# Designing a small binder for ribosome hibernation promoting factor

How does a small helical protein grip a surface made mostly of loops? The site on our target, ribosome hibernation promoting factor, mixes greasy side chains with charges and exposed backbone. A binder must cover the former while repaying polar groups for the water it displaces.

Target sequence: MEIKVKAIHFNATDKLQDFIEKKVAKLEKLEENITKVEVTLNVVKPESANNKETAIHLFVPGAELHAEKTCDTFEEGVDLCVDILKRQLEKQKEKKSGK

Starting binder, 80 residues: SEEEEEELMREYLREVAEADTDDPEVALRLFLAFIDRVQRRRGGPVDEVTFDRYLRRFRREVRRIWARRRRRRRRRHHHQ

Computed backbone of the complex, before any changes:
Amino acid sequence: MEIKVKAIHFNATDKLQDFIEKKVAKLEKLEENITKVEVTLNVVKPESANNKETAIHLFVPGAELHAEKTCDTFEEGVDLCVDILKRQLEKQKEKKSGK
Amino acid sequence: SEEEEEELMREYLREVAEADTDDPEVALRLFLAFIDRVQRRRGGPVDEVTFDRYLRRFRREVRRIWARRRRRRRRRHHHQ
């Protein structure tokens, strides 16, 4: 599983990078065939609170899954996105198993 | 240098004020232009800590500018 983190207009700290990799790695426990995870960190509406956008694309054979959240911190956004993707993977596995 | 980046921040905040608008897209465009100028002077991307510091300051200053703008527009309306 390859994890790519792209911060738009800045470099993520090692601490944030490590946090993201740790949280995203939990998805591999649900799906061993994940080929890549792309995490994009962006700022929207710089004049407002709650302006940090996190998007996660999860690549599996034959499909892409996506989650996006805008929060006060990127860490919160990552946590919420991983929860969304975890539920999507669980549903996808249930369908495959129930053939 | 930090002094040069400070002067740049003031320049872009003056542009926010001169635009005479509260459009979030104008604020976003000017903040990203500021960051681009900083990155060009440094020869590379700004780190997360620096980026967040500038973002928080820009937010604080733009909100002050827009509050002053609202007060000016109320006084002009009252004068009529």

The binder presents its second and third helices and the loop between them. Every mutation is in the binder, and each mutant is compared with the working design, the best so far. All structures and outcomes here come from computation, and none has been checked by experiment.

## 1. Position 48

What does p.Glu48His do in helix 3?

Prediction: It destabilizes the complex. Glu48 lies against target Phe10, Ala12, Thr13 and Leu16, hydrogen-bonding to Asn11 and Thr13. The mutant has no reliable placement; perhaps a ring fits poorly where a flexible polar chain sat.

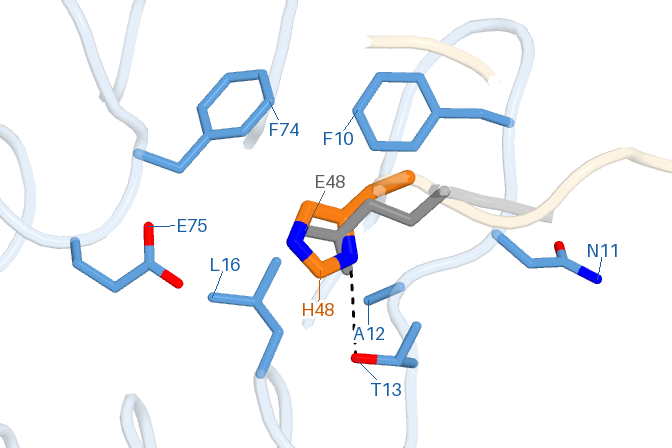
Mutation p.Glu48His near target Phe10 and Thr13, with the old side chain gray, the new orange and target residues blue. Throughout, dashed lines are the polar contacts of just the one model drawn; the discussion ignores those that don't recur across predictions.

## 2. Positions 47 and 59

What follows from p.Asp47Ser + p.Arg59Lys?

Prediction: Binding is weaker. Either residue at loop position 47 only grazes the target. Lys59 keeps arginine's contacts with target Glu47 and Ser48 but loses Ala49, and binder Pro24 leaves target Glu47. Neither mutation can be singled out.

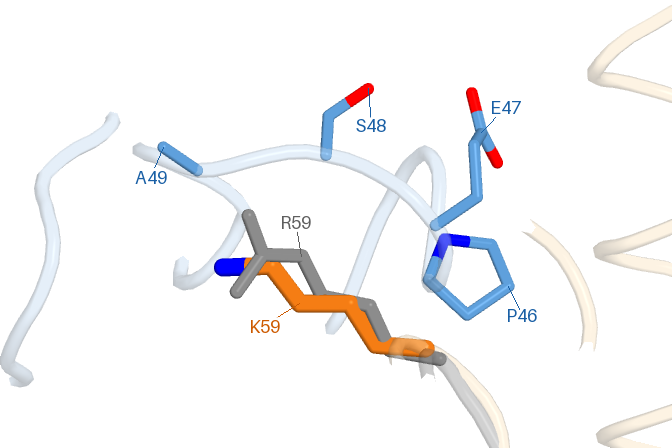
Mutation p.Arg59Lys beside target Pro46 through Ala49.

## 3. Position 27

How does p.Ala27Thr fare in helix 2?

Prediction: It improves binding and joins the working design. Alanine hardly reaches target Glu47, whereas threonine hydrogen-bonds to it. A hydroxyl suits a carboxylate, which probably explains the gain. Binder Pro24 also shifts from target Glu47 to Lys45.

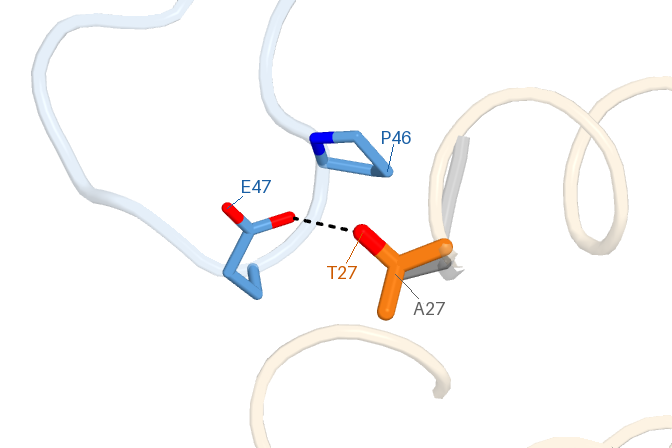
Mutation p.Ala27Thr beside target Pro46 and Glu47.

## 4. Positions 31, 32, 48 and 59

What about p.Phe31Leu + p.Leu32Met + p.Glu48Arg + p.Arg59Ile?

Prediction: The complex is strongly destabilized. The original residues touch target Pro46, His9, Thr13 and Ser48, respectively. With both target loops affected and no dependable placement, the cause remains open.

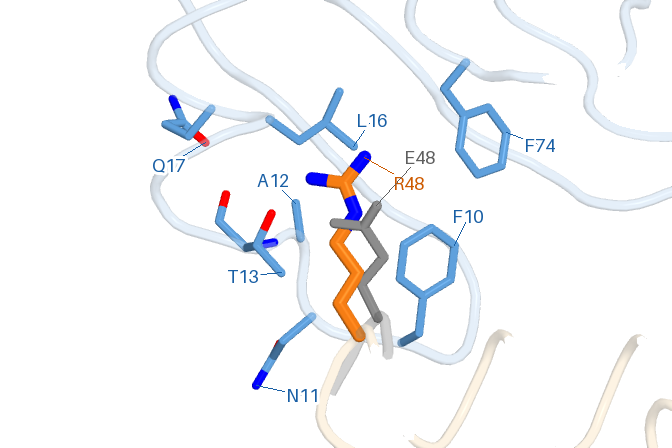
Mutation p.Glu48Arg near target Phe10 and Thr13, with the mutant overlaid on the earlier pose.

## 5. Positions 32 and 39

What happens with p.Leu32Asn + p.Gln39Asn in helix 2?

Prediction: Binding is much stronger, and both mutations are kept. Asn32 gives up most of leucine's contact with target His9, while Asn39 bonds to the His9 backbone, which glutamine did not. Binder Ile35 settles against His9, and binder Pro45 gains target Phe10 and a backbone bond to Asn11. The shorter amide may seat this region better, though neither mutation is tried alone.

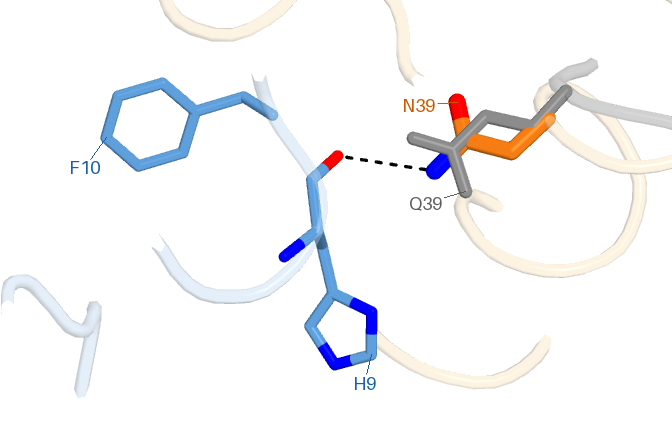
Mutation p.Gln39Asn beside target His9 and Phe10.

## 6. Position 59

Does p.Arg59His matter?

Prediction: It is harmless and leaves the working design as it is. Histidine loses target Ala49 but keeps Ser48 and the bond to Glu47's backbone. Arginine's full reach seems dispensable, so losing Ala49 is unlikely to explain mutant 2.

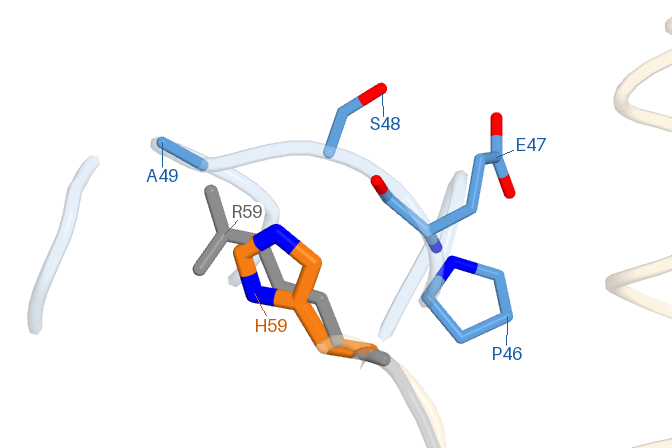
Mutation p.Arg59His beside target Glu47, Ser48 and Ala49.

## 7. Position 35

What does p.Ile35Val change?

Prediction: Binding is about the same, and isoleucine stays. The shorter valine nearly loses target His9, but binder Asn32 now rests against that residue, possibly compensating.

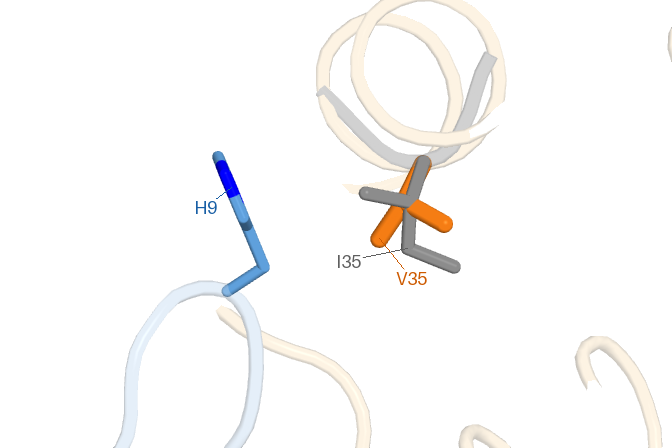
Mutation p.Ile35Val beside target His9.

## 8. Position 48

How does p.Glu48Gln compare?

Prediction: It is harmless but brings no gain, so glutamate stays. Glutamine retains the bonds to the target's Asn11 and Thr13 backbone, losing Leu16 and the other Thr13 bond. Removing a negative charge near target Glu75 may offset those losses.

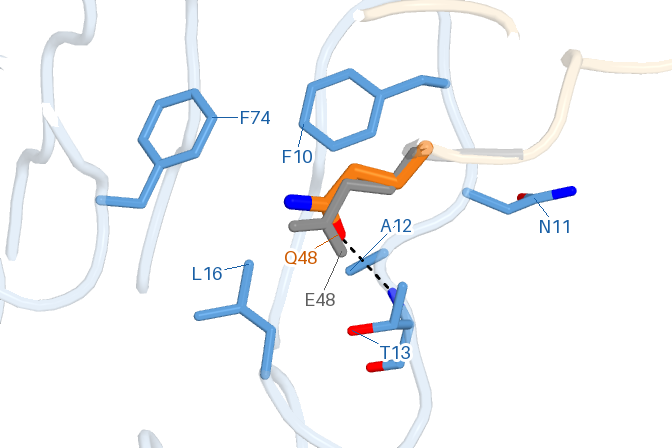
Mutation p.Glu48Gln near target Asn11, Thr13 and Leu16.

## 9. Positions 36 and 51

What comes of p.Asp36Asn + p.Phe51Ala?

Prediction: Binding is essentially unchanged, and neither is adopted. Alanine keeps target Phe10 but loses His9 and Val43. Asn36 preserves aspartate's hydrogen bond to His9 and, with binder Asn32, adds contact there, which may mask the missing ring.

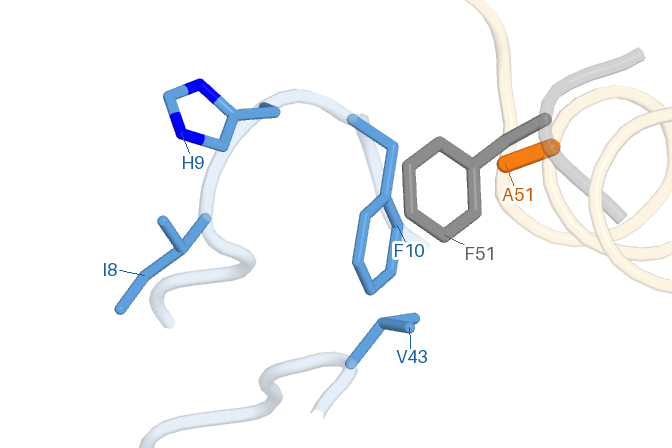
Mutation p.Phe51Ala near target His9, Phe10 and Val43.

## 10. Positions 32, 45, 55 and 59

How does p.Asn32Ala + p.Pro45Lys + p.Leu55Asn + p.Arg59Asn fare?

Prediction: We expect a far weaker binder. Ala32 touches target His9, and Lys45 adds bonds to the target backbone. However, Asn55 loses leucine's hold on target Val43 and Pro46, Asn59 trades Glu47 through Ala49 for Pro46, and binder Phe58 leaves Pro46. Lost hydrophobic cover plausibly outweighs the new bonds.

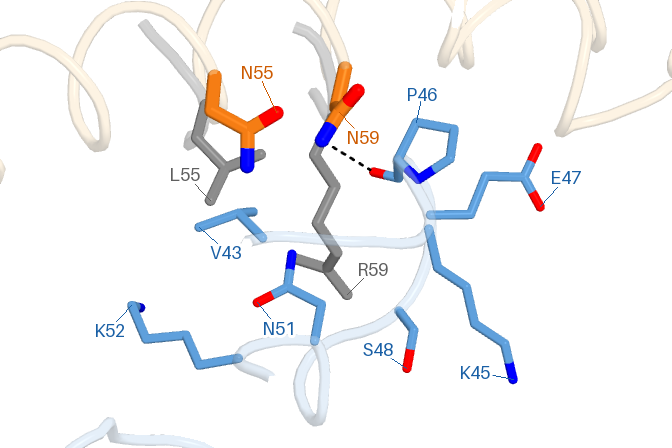
Mutations p.Arg59Asn + p.Leu55Asn near target Val43, Pro46 and Glu47.

## 11. Positions 31, 39, 46 and 55

And p.Phe31Met + p.Asn39Gln + p.Val46His + p.Leu55Ala?

Prediction: Binding is severely impaired. Binder Phe31 and Leu55 normally cover target Pro46, while binder Asn39 and Val46 bond to the backbone at target His9 and Asn11. The mutant's position is uncertain, so we cannot apportion the loss.

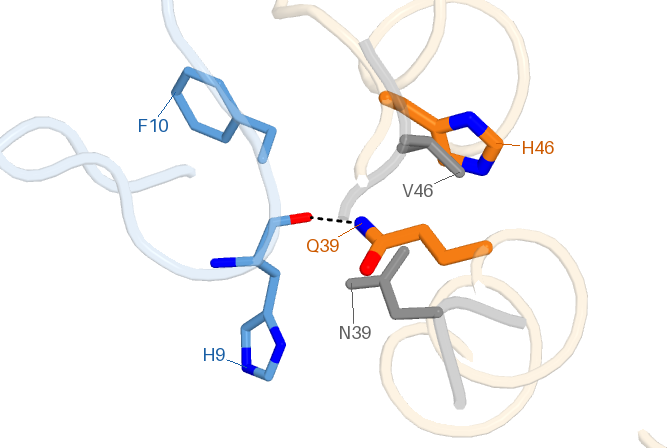
Mutations p.Val46His + p.Asn39Gln near target His9 and Phe10.

## 12. Position 62

What does p.Val62Met do in helix 3?

Prediction: It greatly destabilizes the complex. Both side chains lie against target Glu47. Binder Phe58 gains that contact too, and Pro24 loses target Lys45. These small shifts do not explain so large an effect.

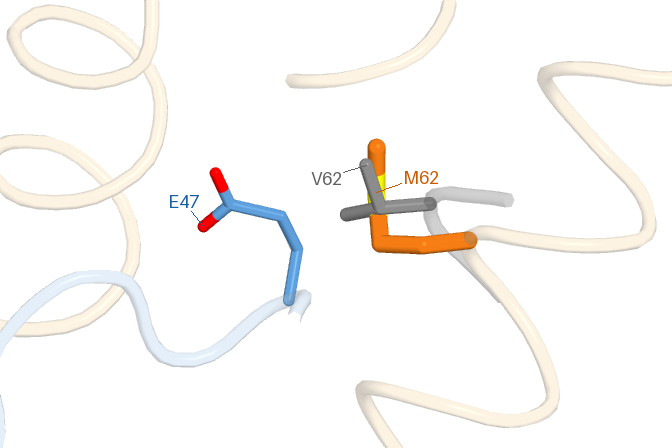
Mutation p.Val62Met beside target Glu47.

## 13. Positions 32, 36, 46 and 63

What follows from p.Asn32Asp + p.Asp36Glu + p.Val46Ser + p.Arg63Ser?

Prediction: Binding is far weaker. Positions 36, 46 and 63 lose their hydrogen bonds to target His9, Asn11 and Glu47, respectively. Asp32 forms a salt bridge with target Arg87, outside the site, suggesting that the binder has moved.

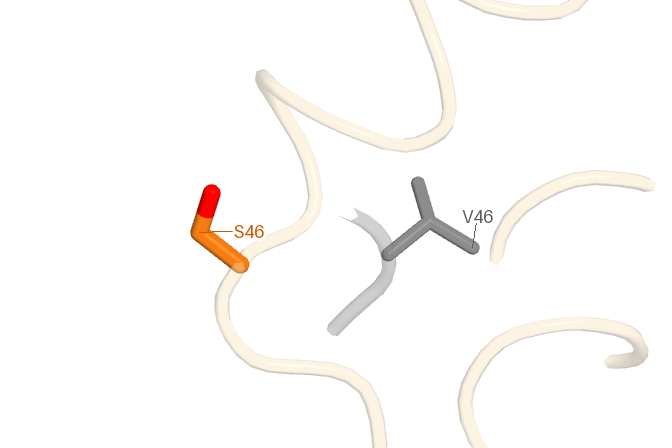
Mutation p.Val46Ser, with the earlier binder overlaid on the new pose.

## 14. Positions 27, 35, 48 and 51

What about p.Thr27Ser + p.Ile35Lys + p.Glu48Leu + p.Phe51Met?

Prediction: The combination is very harmful. The original residues engage target Glu47, His9, Thr13 and Phe10, and no credible arrangement replaces theirs. Leucine's side chain cannot hydrogen-bond to Thr13, but that is only one possible cause.

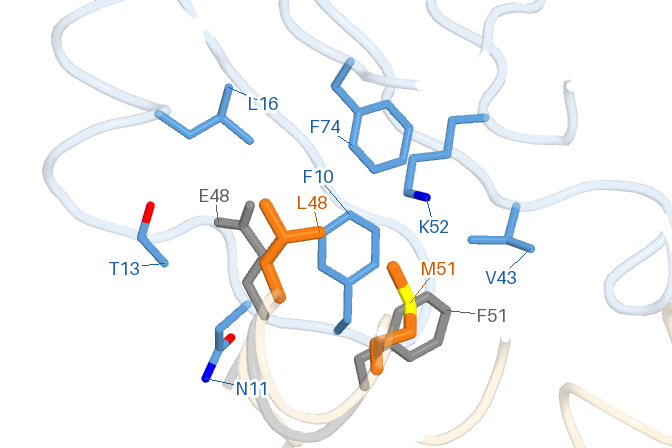
Mutations p.Glu48Leu + p.Phe51Met near target Phe10, Thr13 and Val43.

## 15. Positions 31, 35, 48 and 59

How does p.Phe31Trp + p.Ile35Met + p.Glu48Gln + p.Arg59His fare?

Prediction: It stabilizes the complex and becomes the working design. Trp31 and Met35 maintain contact with target Pro46 and His9, and binder Asn32 gains a bond to His9. Gln48 keeps its bonds to the target backbone, while His59 bonds to target Pro46's backbone in place of Glu47's. Gln48 and His59 are each neutral alone, so the gain may come from the broader ring, the flexible methionine or the combination.

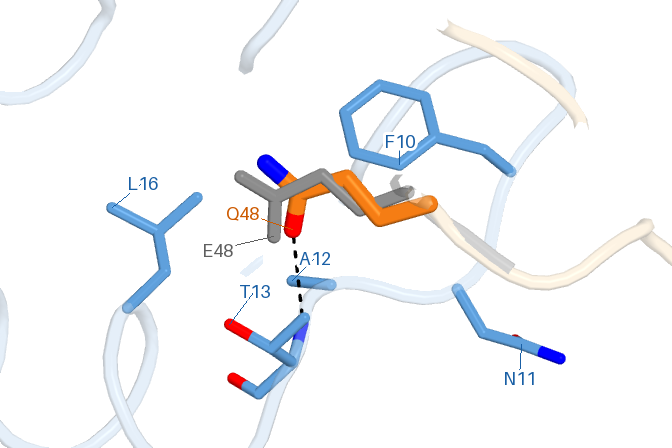
Mutation p.Glu48Gln near target Phe10, Asn11 and Thr13.

## 16. Positions 28, 32, 54 and 59

What does p.Leu28Gln + p.Asn32Asp + p.Tyr54Leu + p.His59Arg bring?

Prediction: Binding is much the same, so the working design stands. Gln28 keeps target Pro46 and adds backbone bonds at Val43 and Lys45. Asp32 still bonds to target His9, Arg59 regains target Ala49, and position 54 has no lasting contact. The added bonds may merely repay the cost of shedding water.

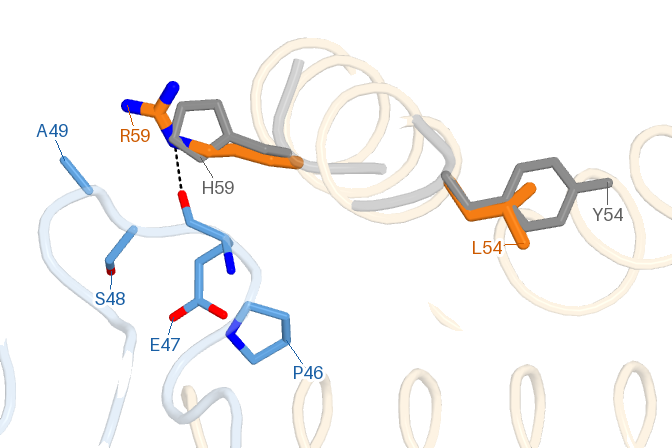
Mutations p.His59Arg + p.Tyr54Leu, with target Pro46 through Ala49.

## 17. Positions 24 and 58

What comes of p.Pro24Val + p.Phe58Asn?

Prediction: Binding is impaired. Val24 gains contact with target Lys45 and Glu47, and binder His59 loses target Ser48. Asn58 swaps an aromatic face on target Pro46 for a bond to its backbone, possibly a poor trade, though the mutations are not separated.

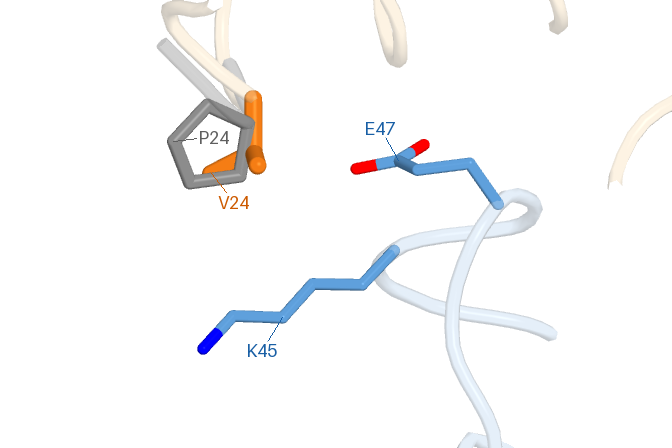
Mutation p.Pro24Val beside target Lys45 and Glu47.

## What this target wants from a binder

The best design is mutant 15, predicted to bind far more strongly than the start, with a confidently modelled interface. It carries p.Ala27Thr + p.Phe31Trp + p.Leu32Asn + p.Ile35Met + p.Gln39Asn + p.Glu48Gln + p.Arg59His.

Final sequence: SEEEEEELMREYLREVAEADTDDPEVTLRLWNAFMDRVNRRRGGPVDQVTFDRYLRRFHREVRRIWARRRRRRRRRHHHQ

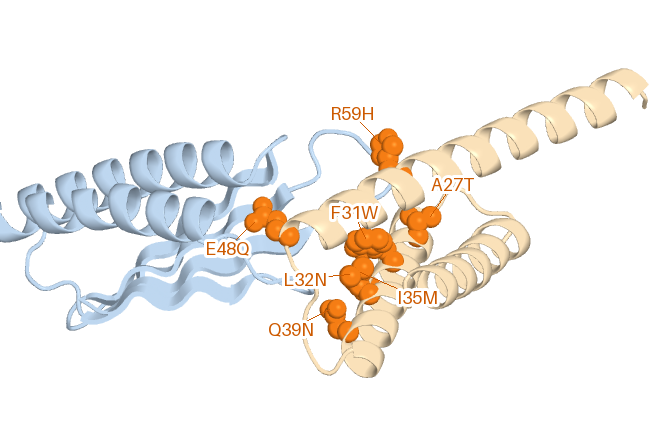
The final complex, with the target pale blue, the binder pale orange and side chains that differ from the start as orange spheres.

Along the target's His9–Thr13 loop, the predictions favor short polar residues at binder positions 32 and 39, a hydrophobic chain at 35, and glutamine or glutamate at 48. Binder Pro45 and Val46 add backbone bonds to target Asn11. Binder Phe51 bridges the two target segments, although alanine is tolerated alongside Asn36.

Around target Pro46, they favor hydrophobic cover from aromatic rings at binder positions 31 and 58 and leucine at 55; position 28 accepts leucine or, with other changes, glutamine. Near target Glu47, they favor a hydroxyl at binder position 27, histidine or arginine at 59, and retaining Val62, Arg63 and Trp66.

The clearest substitutions to avoid are histidine at 48 and methionine at 62, each predicted to be harmful alone. Small or polar replacements at 55 and 58 also look risky, though that evidence comes only from combined mutations.